# Reading a nanobody interface on DOPA 4,5-dioxygenase

The starting design was a 121-residue nanobody (VHH) that sat with all three complementarity-determining regions (CDRs) against its target, DOPA 4,5-dioxygenase from Dipodascaceae. Every structure and binding effect described here was computed, not measured.

Target sequence: MKDNKPGPNFNANFISYDIHTYYNQNYEGSRQEAKALYDKLVEDFSDEIAKGELNVYDLVDEPAGIHPIGMWEIDFKSPELFSRLVPWYQWNHGNLSVLVHPFSSKGARADHTNHALWIGDRVNLIKDKL

Starting binder: QVQLVESGGGLVQAGDSLRLSCAASGLTGRPFDLGWFRQAPGREREFVASINRFGITDYGTDSVKGRFAISRDNAKNTMYLQMNSLKPEDTAVYYCAAWPSEVTYDYVDYWGQGTQVTVSS

Modelled complex:
């Protein structure tokens, strides 16, 4: 261990990260795949959820806000969780599109466009609400 | 069903303080940002302050910044606006507002009914 201090925080301008998983709410197979991934994440990160280190939100089976199709999301502040979650989604996302983005000092529009990382196909967000 | 209920308004003298509360219900399952707007007679509704789910705040004008402080208690689903050094020009109906996180506050989804704040000189 280099130093006996906590690991590095994110960049001073990045406060946290959100990860959104998109699915087509109009198709049973897509909804079932989204639920299965959701359940797997909750199981695989149950300790972090119980400790409040990872926040997991409900599946939303309709367009809402900037999200044009079904979606569920998580958020977290830990670079350690970033390093585990991104590969976990890369391996497990199946047919679902996944957006990884920070909450940063540049604002939500930049975070969902210039700062966005997509796993799988890109989803066209409703950007005029950003 | 989302409901936002304001309380804490009233009549006070210039220089006094007031604390507004907004009790939120039905904001479950997804993250929301919360805020306060106000509307004086004959004027358009204006943004006063907002607070996101991480506690990061924004304020509408320099005259509000430094006198007003927004906060939220996520466990109680309650938002507060502490208003210090009140001036007659702060007289307005104050509205609690909620919108989905990442959406600009130009697109408020839910409004409260409002609470009157009157500041006499």
């Amino acid at each position: 261990m280099k130093d006996n201090k906590p690991g590095p925080n994110f960049n001073a301008n990045f406060i946290s990260y959100d990860i959104h998983t998109y699915y087509n709410q109009n198709y049973e197979g897509s909804r079932q795949e989204a639920k299965a991934l959701y359940d797997k994440l909750v199981e695989d990160f149950s300790d972090e959820i119980a400790k409040g280190e990872l926040n997991v939100y409900d599946l939303v089976d309709e367009p809402a806000g900037i999200h044009p199709i079904g979606m569920w999301e998580i958020d977290f502040k830990s670079p350690e969780l970033f390093s585990r979650l991104v590969p976990w989604y890369q391996w497990n996302h199946g047919n679902l599109s996944v957006l990884v983005h920070p909450f940063s000092s540049k604002g939500a529009r930049a975070d969902h466009t210039n700062h966005a990382l997509w796993i799988g196909d890109r989803v066209n967000l409703i950007k005029d609400k950003l | 069903q989302v409901q936002l209920v304001e309380s804490g308004g009233g009549l006070v003298q210039a220089g006094d303080s007031l604390r507004l509360s907004c009790a939120a219900s039905g904001l479950t399952g997804r993250p929301f940002d919360l805020g306060w707007f106000r509307q004086a007679p004959g004027r358009e509704r204006e943004f006063v302050a907002s607070i996101n789910r991480f506690g990061i705040t924004d304020y509408g004008t320099d005259s509000v910044k430094g006198r007003f402080a927004i906060s939220r208690d996520n466990a109680k689903n309650t938002m507060y606006l502490q208003m210090n050094s009140l001036k007659p020009e702060d007289t307005a109906v104050y509205y609690c507002a909620a919108w989905p996180s990442e959406v600009t506050y130009d697109y408020v989804d839910y409004w409260g009914q409002g609470t009157q704040v009157t500041v006499s000189s």

Numbering runs sequentially along each chain, without an antibody scheme.

In CDR1, Gly29 made a backbone hydrogen bond with target Asp58, and Pro31 rested on target Tyr57 and Glu73. In CDR2, Arg53 formed salt bridges with target Asp18 and Asp75, Phe54 lay against target Ser16, Lys77 and Phe103, and Ile56 met target Ile15 and Phe103.

In CDR3, Glu102 touched target Ile66, near the target's likewise negative Glu73, and Val103 met target Gly65. Thr104 bonded backbone to backbone with target Lys129 and touched target Leu130, while Tyr107 leaned on that same lysine.

Each design below made swaps in the reference, meaning the best binder so far.

## 1. p.Arg53Val

Given p.Arg53Val in CDR2, the binder was predicted to bind far worse. Short, neutral valine could not replace arginine's salt bridges with target Asp18 and Asp75. That loss was a plausible cause, although no reliable pose emerged to inspect. The starting design remained the reference.

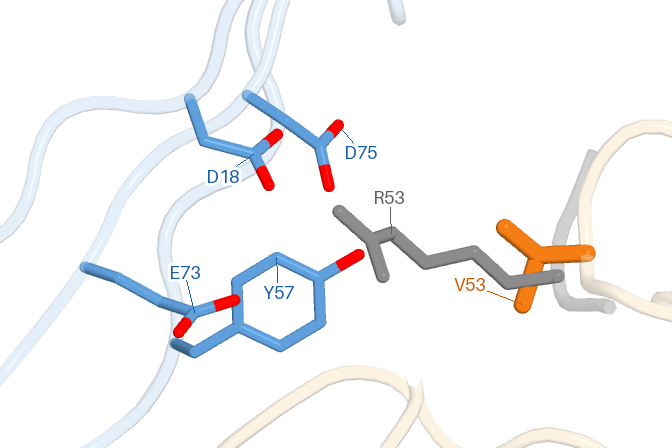
The p.Arg53Val swap, old side chain gray and new orange, with target Asp18, Tyr57, Glu73 and Asp75 in blue. Here and below, any dashes link polar atoms that lie close in one sampled model; some don't hold up in repeat predictions, and the text doesn't count them.

## 2. p.Tyr107Ile

Following p.Tyr107Ile in CDR3, modelled binding was much weaker. Tyrosine had lain against target Lys129, and an aromatic face may suit lysine's long chain better than a branched group does. The variant could not be placed with confidence and was dropped.

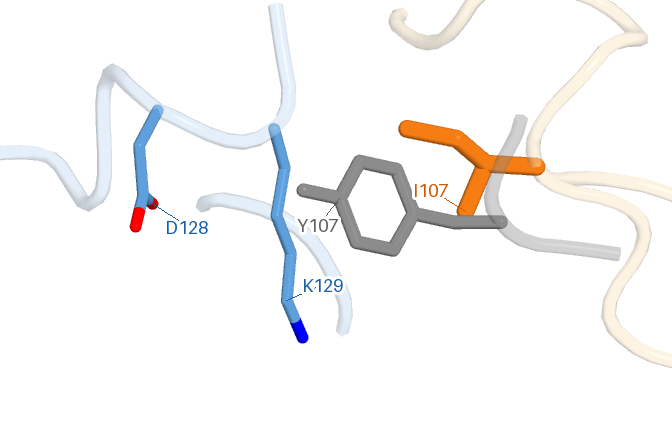
The p.Tyr107Ile swap beside target Asp128 and Lys129.

## 3. p.Phe54Trp and p.Glu102Lys

Pairing p.Phe54Trp in CDR2 with p.Glu102Lys in CDR3 raised a flag for a large predicted affinity loss. One enlarged the ring beside target Ser16, Lys77 and Phe103; the other reversed a charge near target Glu73, which looked helpful on paper. No dependable pose resulted, and neither swap could be blamed alone. The reference stood.

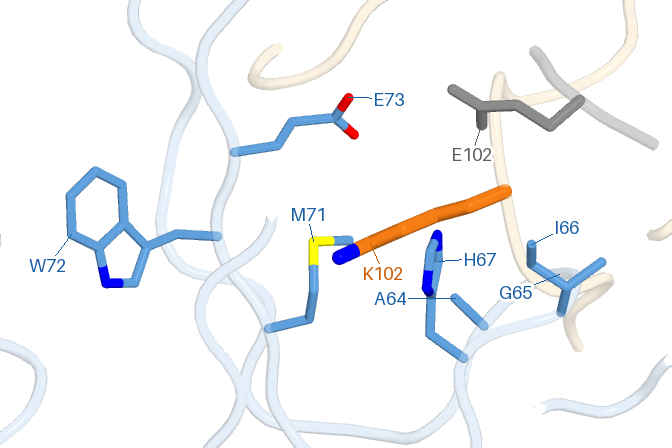
The p.Glu102Lys swap, overlaid on the earlier design's pose, near target Ile66, His67 and Glu73.

## 4. p.Ile56Met

On this prediction, p.Ile56Met in CDR2 made binding about the same. Methionine touched target Ile15 and Phe103 just as isoleucine had, suggesting that either hydrophobic shape served. Isoleucine stayed.

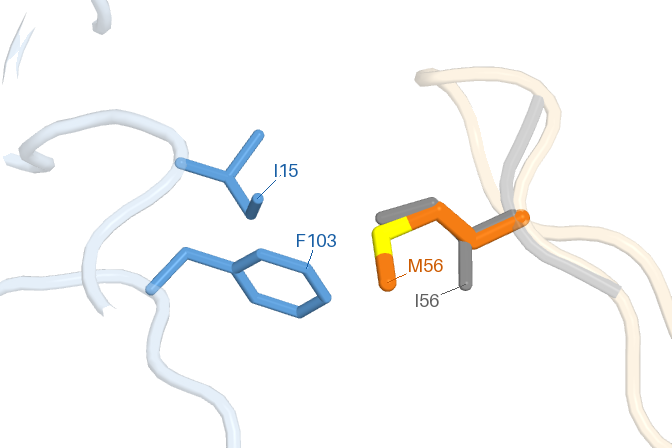
The p.Ile56Met swap with target Ile15 and Phe103.

## 5. p.Gly29Thr and p.Arg30His

The CDR1 variant carrying p.Gly29Thr and p.Arg30His had higher predicted affinity than the reference, and replaced it. Thr29 settled against target Val60, while the backbone bond to target Asp58 passed from binder Gly29 to Thr28, which added further hydrogen bonding there. His30, like arginine before it, only grazed the target around Tyr57 and Val60.

Elsewhere, binder Phe54 gained contact with target Ile15, while binder Ile56 and Val103 lost their packing on target Phe103 and Gly65, respectively. A better-seated CDR1 may have outweighed those losses, but neither swap earned separate credit.

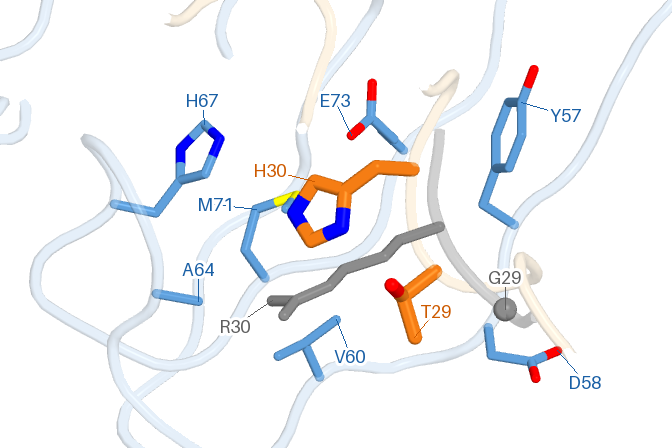
The p.Gly29Thr and p.Arg30His swaps near target Tyr57, Asp58, Val60 and Glu73.

## 6. p.Phe54Val

Given p.Phe54Val, the binder was expected to bind better. Valine kept the hydrophobic contacts with target Ile15 and Phe103 and shed those with the target's polar Ser16 and Lys77. Binder Arg53 now also rested on target Phe103, perhaps because its smaller neighbour left room. This design became the reference.

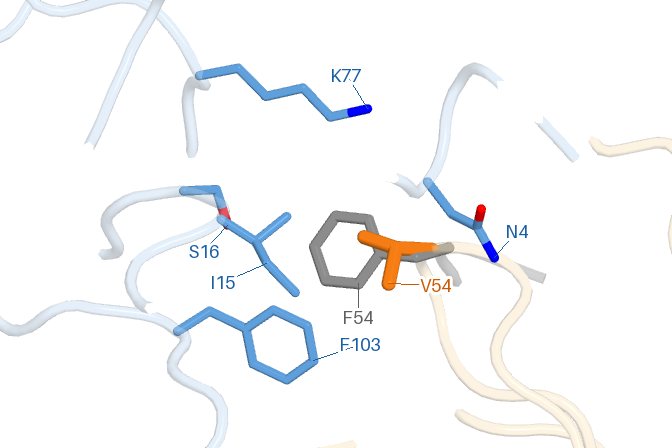
The p.Phe54Val swap with target Ile15, Ser16, Lys77 and Phe103.

## 7. p.His30Tyr and p.Val54Phe

Following p.His30Tyr and p.Val54Phe, computed binding was weaker. Tyr30 pressed on target Val60 and Ala64, whereas histidine had made only glancing contacts. Phe54 returned to target Ser16 and Lys77, and binder Arg53 lost its packing on target Phe103. Undoing the previous gain could have explained the result, leaving tyrosine's own effect unknown. Neither swap was kept.

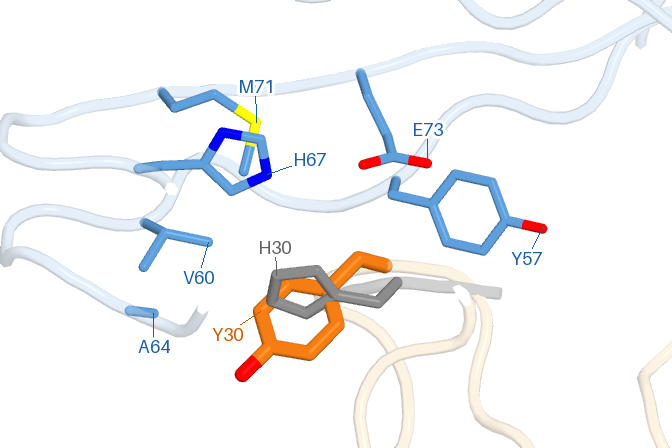
The p.His30Tyr swap near target Tyr57, Val60 and Ala64.

## 8. p.Thr28Lys and p.Asn52Ile

Together, p.Thr28Lys in CDR1 and p.Asn52Ile in CDR2 were flagged for a steep fall in predicted affinity. Lysine retained the backbone bond with target Asp58 but lost threonine's additional hydrogen bond, and formed no salt bridge despite its charge. Binder position 52 only brushed target Phe103, before and after. The lost bond may have mattered, though the swaps were not separated. Both were discarded.

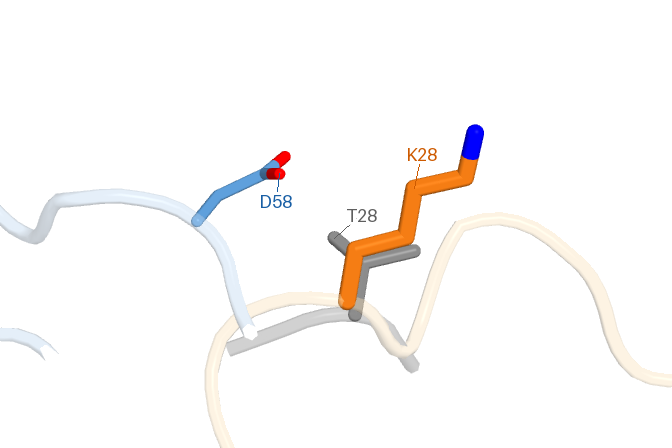
The p.Thr28Lys swap beside target Asp58.

## 9. p.Arg53Phe

On this prediction, p.Arg53Phe made binding far weaker. Arginine had paired with target Asp18 and Asp75 and leaned on target Phe103; phenylalanine merely skimmed Asp75. As with valine, a hydrophobic group seemed a poor substitute for positive charge at this acidic site. Arginine stayed.

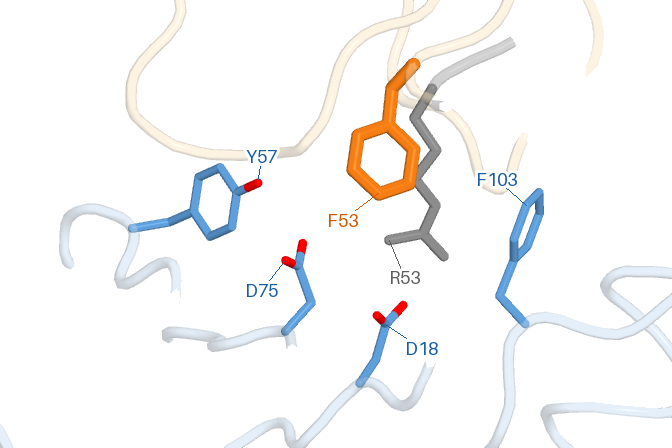
The p.Arg53Phe swap with target Asp18, Tyr57, Asp75 and Phe103.

## 10. p.Arg53Ser and p.Gly55Leu

The CDR2 variant with p.Arg53Ser and p.Gly55Leu had much lower computed affinity than the reference. Serine held no lasting contact, and Leu55 just reached target Asn4, where glycine had lacked a steady partner. Binder Thr104 recovered its backbone bond with target Lys129, which had lapsed in the reference. Losing arginine's salt bridges again fitted the outcome, although leucine may have contributed. The pair was dropped.

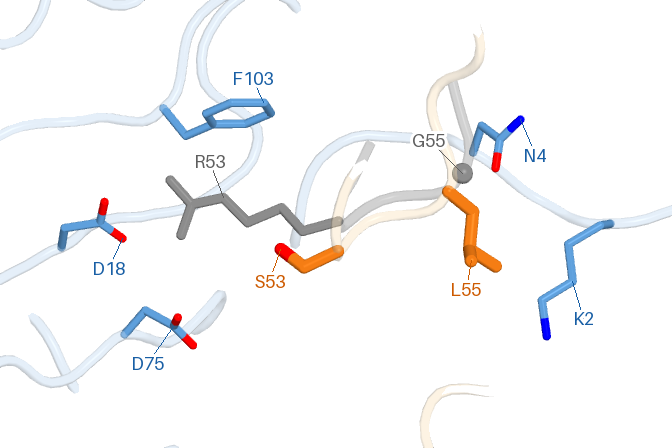
The p.Arg53Ser and p.Gly55Leu swaps near target Asn4, Asp18, Asp75 and Phe103.

## 11. p.Pro31Met and p.Gly55Ala

Given p.Pro31Met in CDR1 and p.Gly55Ala in CDR2, the binder was predicted to bind much worse. The pose shifted: Met31 met target Val60 instead of Tyr57, while Ala55, like glycine, had no steady partner. Binder Thr28 and Thr29 let go of target Asp58 and Val60.

Binder His30, Arg53 and Ile56 gained contacts with target Tyr57, Glu73 and Ile15, respectively, but these apparently could not repay the disruption of CDR1. The reference stood.

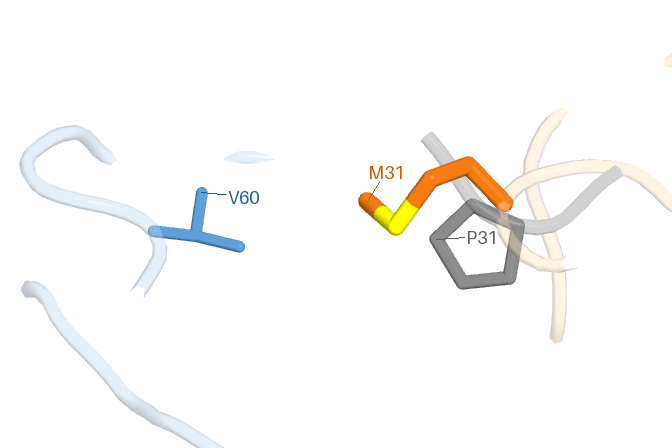
The p.Pro31Met swap near target Val60, with the old binder laid onto the new pose.

## 12. p.Tyr105Arg

Following p.Tyr105Arg in CDR3, modelled binding was stronger, and this design became the reference. Neither side chain contacted the target steadily, so direct contacts did not explain the gain. The effect may have run through the loop, since binder Glu102 gained packing on target His112 and binder Thr104 regained its backbone bond with target Lys129.

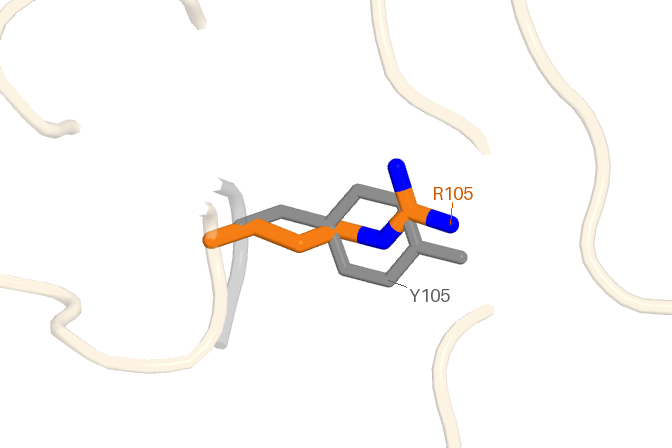
The p.Tyr105Arg swap, with no target residue close enough to draw.

## 13. p.Glu102Leu

The p.Glu102Leu swap drew a flag for a large predicted affinity loss. Glutamate had touched target Ile66 and His112 and hydrogen-bonded to target His67. Leucine instead lay against target Phe103, Ala108 and His112, while binder Arg53 lost its packing on that phenylalanine. The polar bond was probably worth more than relief from repulsion by target Glu73. Glutamate stayed.

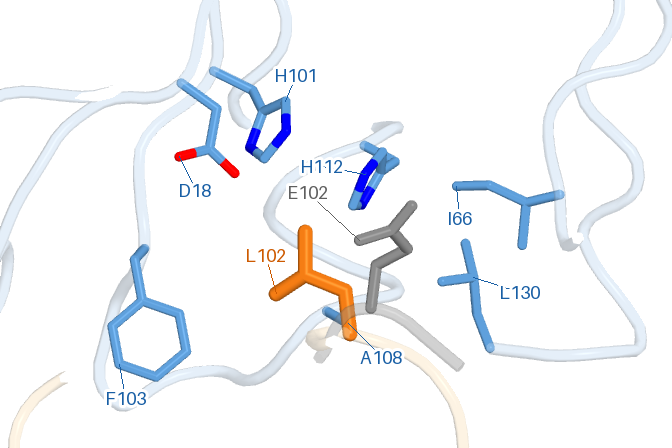
The p.Glu102Leu swap with target Ile66, Phe103, Ala108 and His112.

## 14. p.Val103Tyr

On this prediction, p.Val103Tyr in CDR3 made binding weaker. Valine had scarcely touched the target, whereas tyrosine lay against target Gly65 and Lys129 and hydrogen-bonded to the glycine's backbone. However, binder Glu102 lost its packing on target His112, suggesting that the added bulk disturbed its neighbour. Valine was retained.

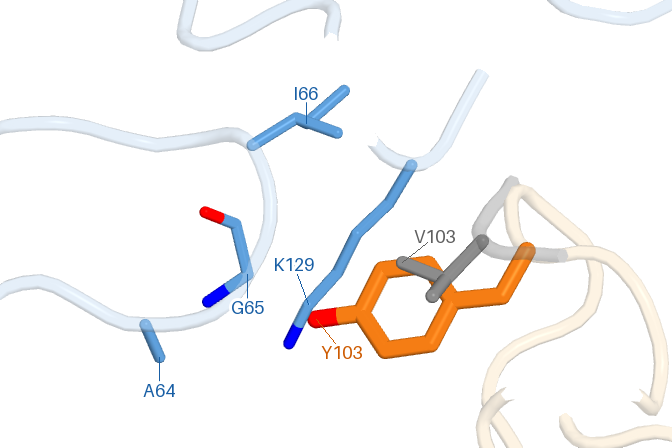
The p.Val103Tyr swap near target Gly65, Ile66 and Lys129.

## 15. p.Thr104Asp

The CDR3 variant p.Thr104Asp had predicted affinity similar to the reference. Its bond with target Lys129 persisted, as suited an interaction between backbones. The added negative charge brought no evident benefit, and threonine stayed.

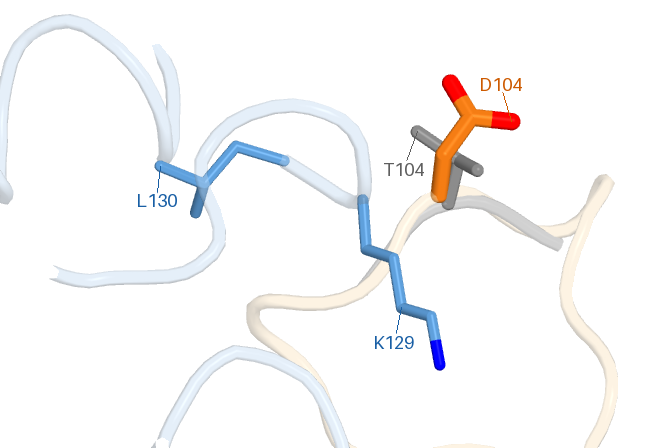
The p.Thr104Asp swap beside target Lys129 and Leu130.

## 16. p.Thr29Pro

Given p.Thr29Pro, the binder was expected to bind far worse. Proline left target Val60 and only grazed target Tyr57 and Asp58, while binder Thr28 lost its hydrogen bonds to that aspartate. The ring probably forced an unsuitable backbone shape on CDR1. Renewed contact between binder Val103 and target Gly65 did not compensate, and the swap was dropped.

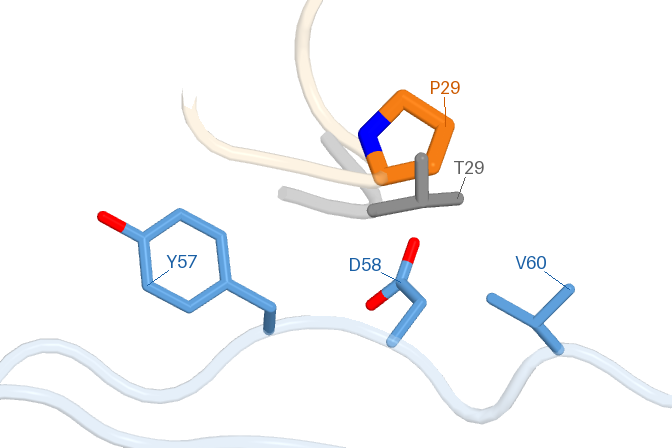
The p.Thr29Pro swap with target Tyr57, Asp58 and Val60.

## 17. p.Pro31Tyr

Following p.Pro31Tyr, computed binding was much weaker. Proline had rested on target Tyr57, but the larger tyrosine only brushed target Tyr57, Glu73 and Asp75. Together with the methionine design, this suggested that proline's compact, rigid ring suited the site. The reference was unchanged.

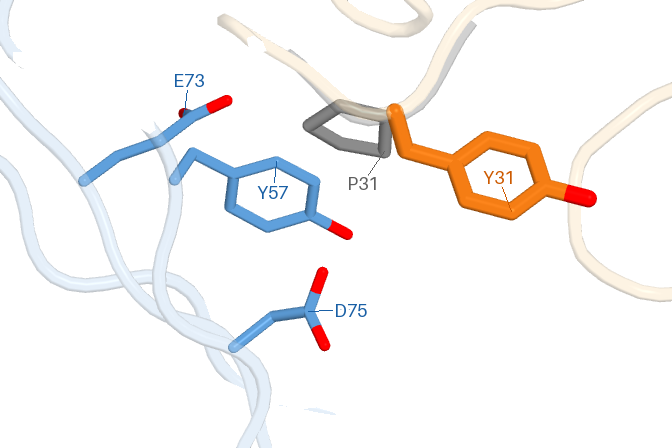
The p.Pro31Tyr swap near target Tyr57, Glu73 and Asp75.

## The final design and what this target wants

The best binder was design 12, carrying p.Gly29Thr, p.Arg30His, p.Phe54Val and p.Tyr105Arg. It was predicted to bind far better than the start, with a confidently modelled interface.

Final binder: QVQLVESGGGLVQAGDSLRLSCAASGLTTHPFDLGWFRQAPGREREFVASINRVGITDYGTDSVKGRFAISRDNAKNTMYLQMNSLKPEDTAVYYCAAWPSEVTRDYVDYWGQGTQVTVSS

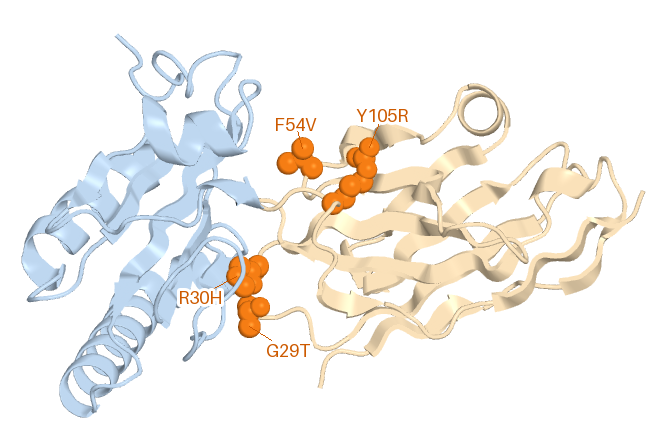
The whole final complex, target pale blue and binder pale orange, with side chains that differ from the start as orange spheres.

In CDR2, the predictions favored a long, positive side chain at position 53: the final Arg53 paired with target Asp18 and rested on target Phe103, and every design replacing it fared far worse. Beside it, they preferred small, hydrophobic Val54 to an aromatic ring, while position 56 accepted isoleucine or methionine.

In CDR1, they favored Thr28 hydrogen-bonding to target Asp58, Thr29 against target Val60, and Pro31 against target Tyr57. Proline at 29 and larger residues at 31 were choices to avoid.

In CDR3, they favored Glu102 bonding to target His67 despite the nearby like charge, a backbone bond from threonine or aspartate at 104 to target Lys129, and aromatic Tyr107 against that lysine. Valine outperformed tyrosine at binder position 103, as did arginine at 105 without any steady contact. Overall, the predictions favored preserving the polar anchors and the loop shapes supporting them over adding bulk for extra contact.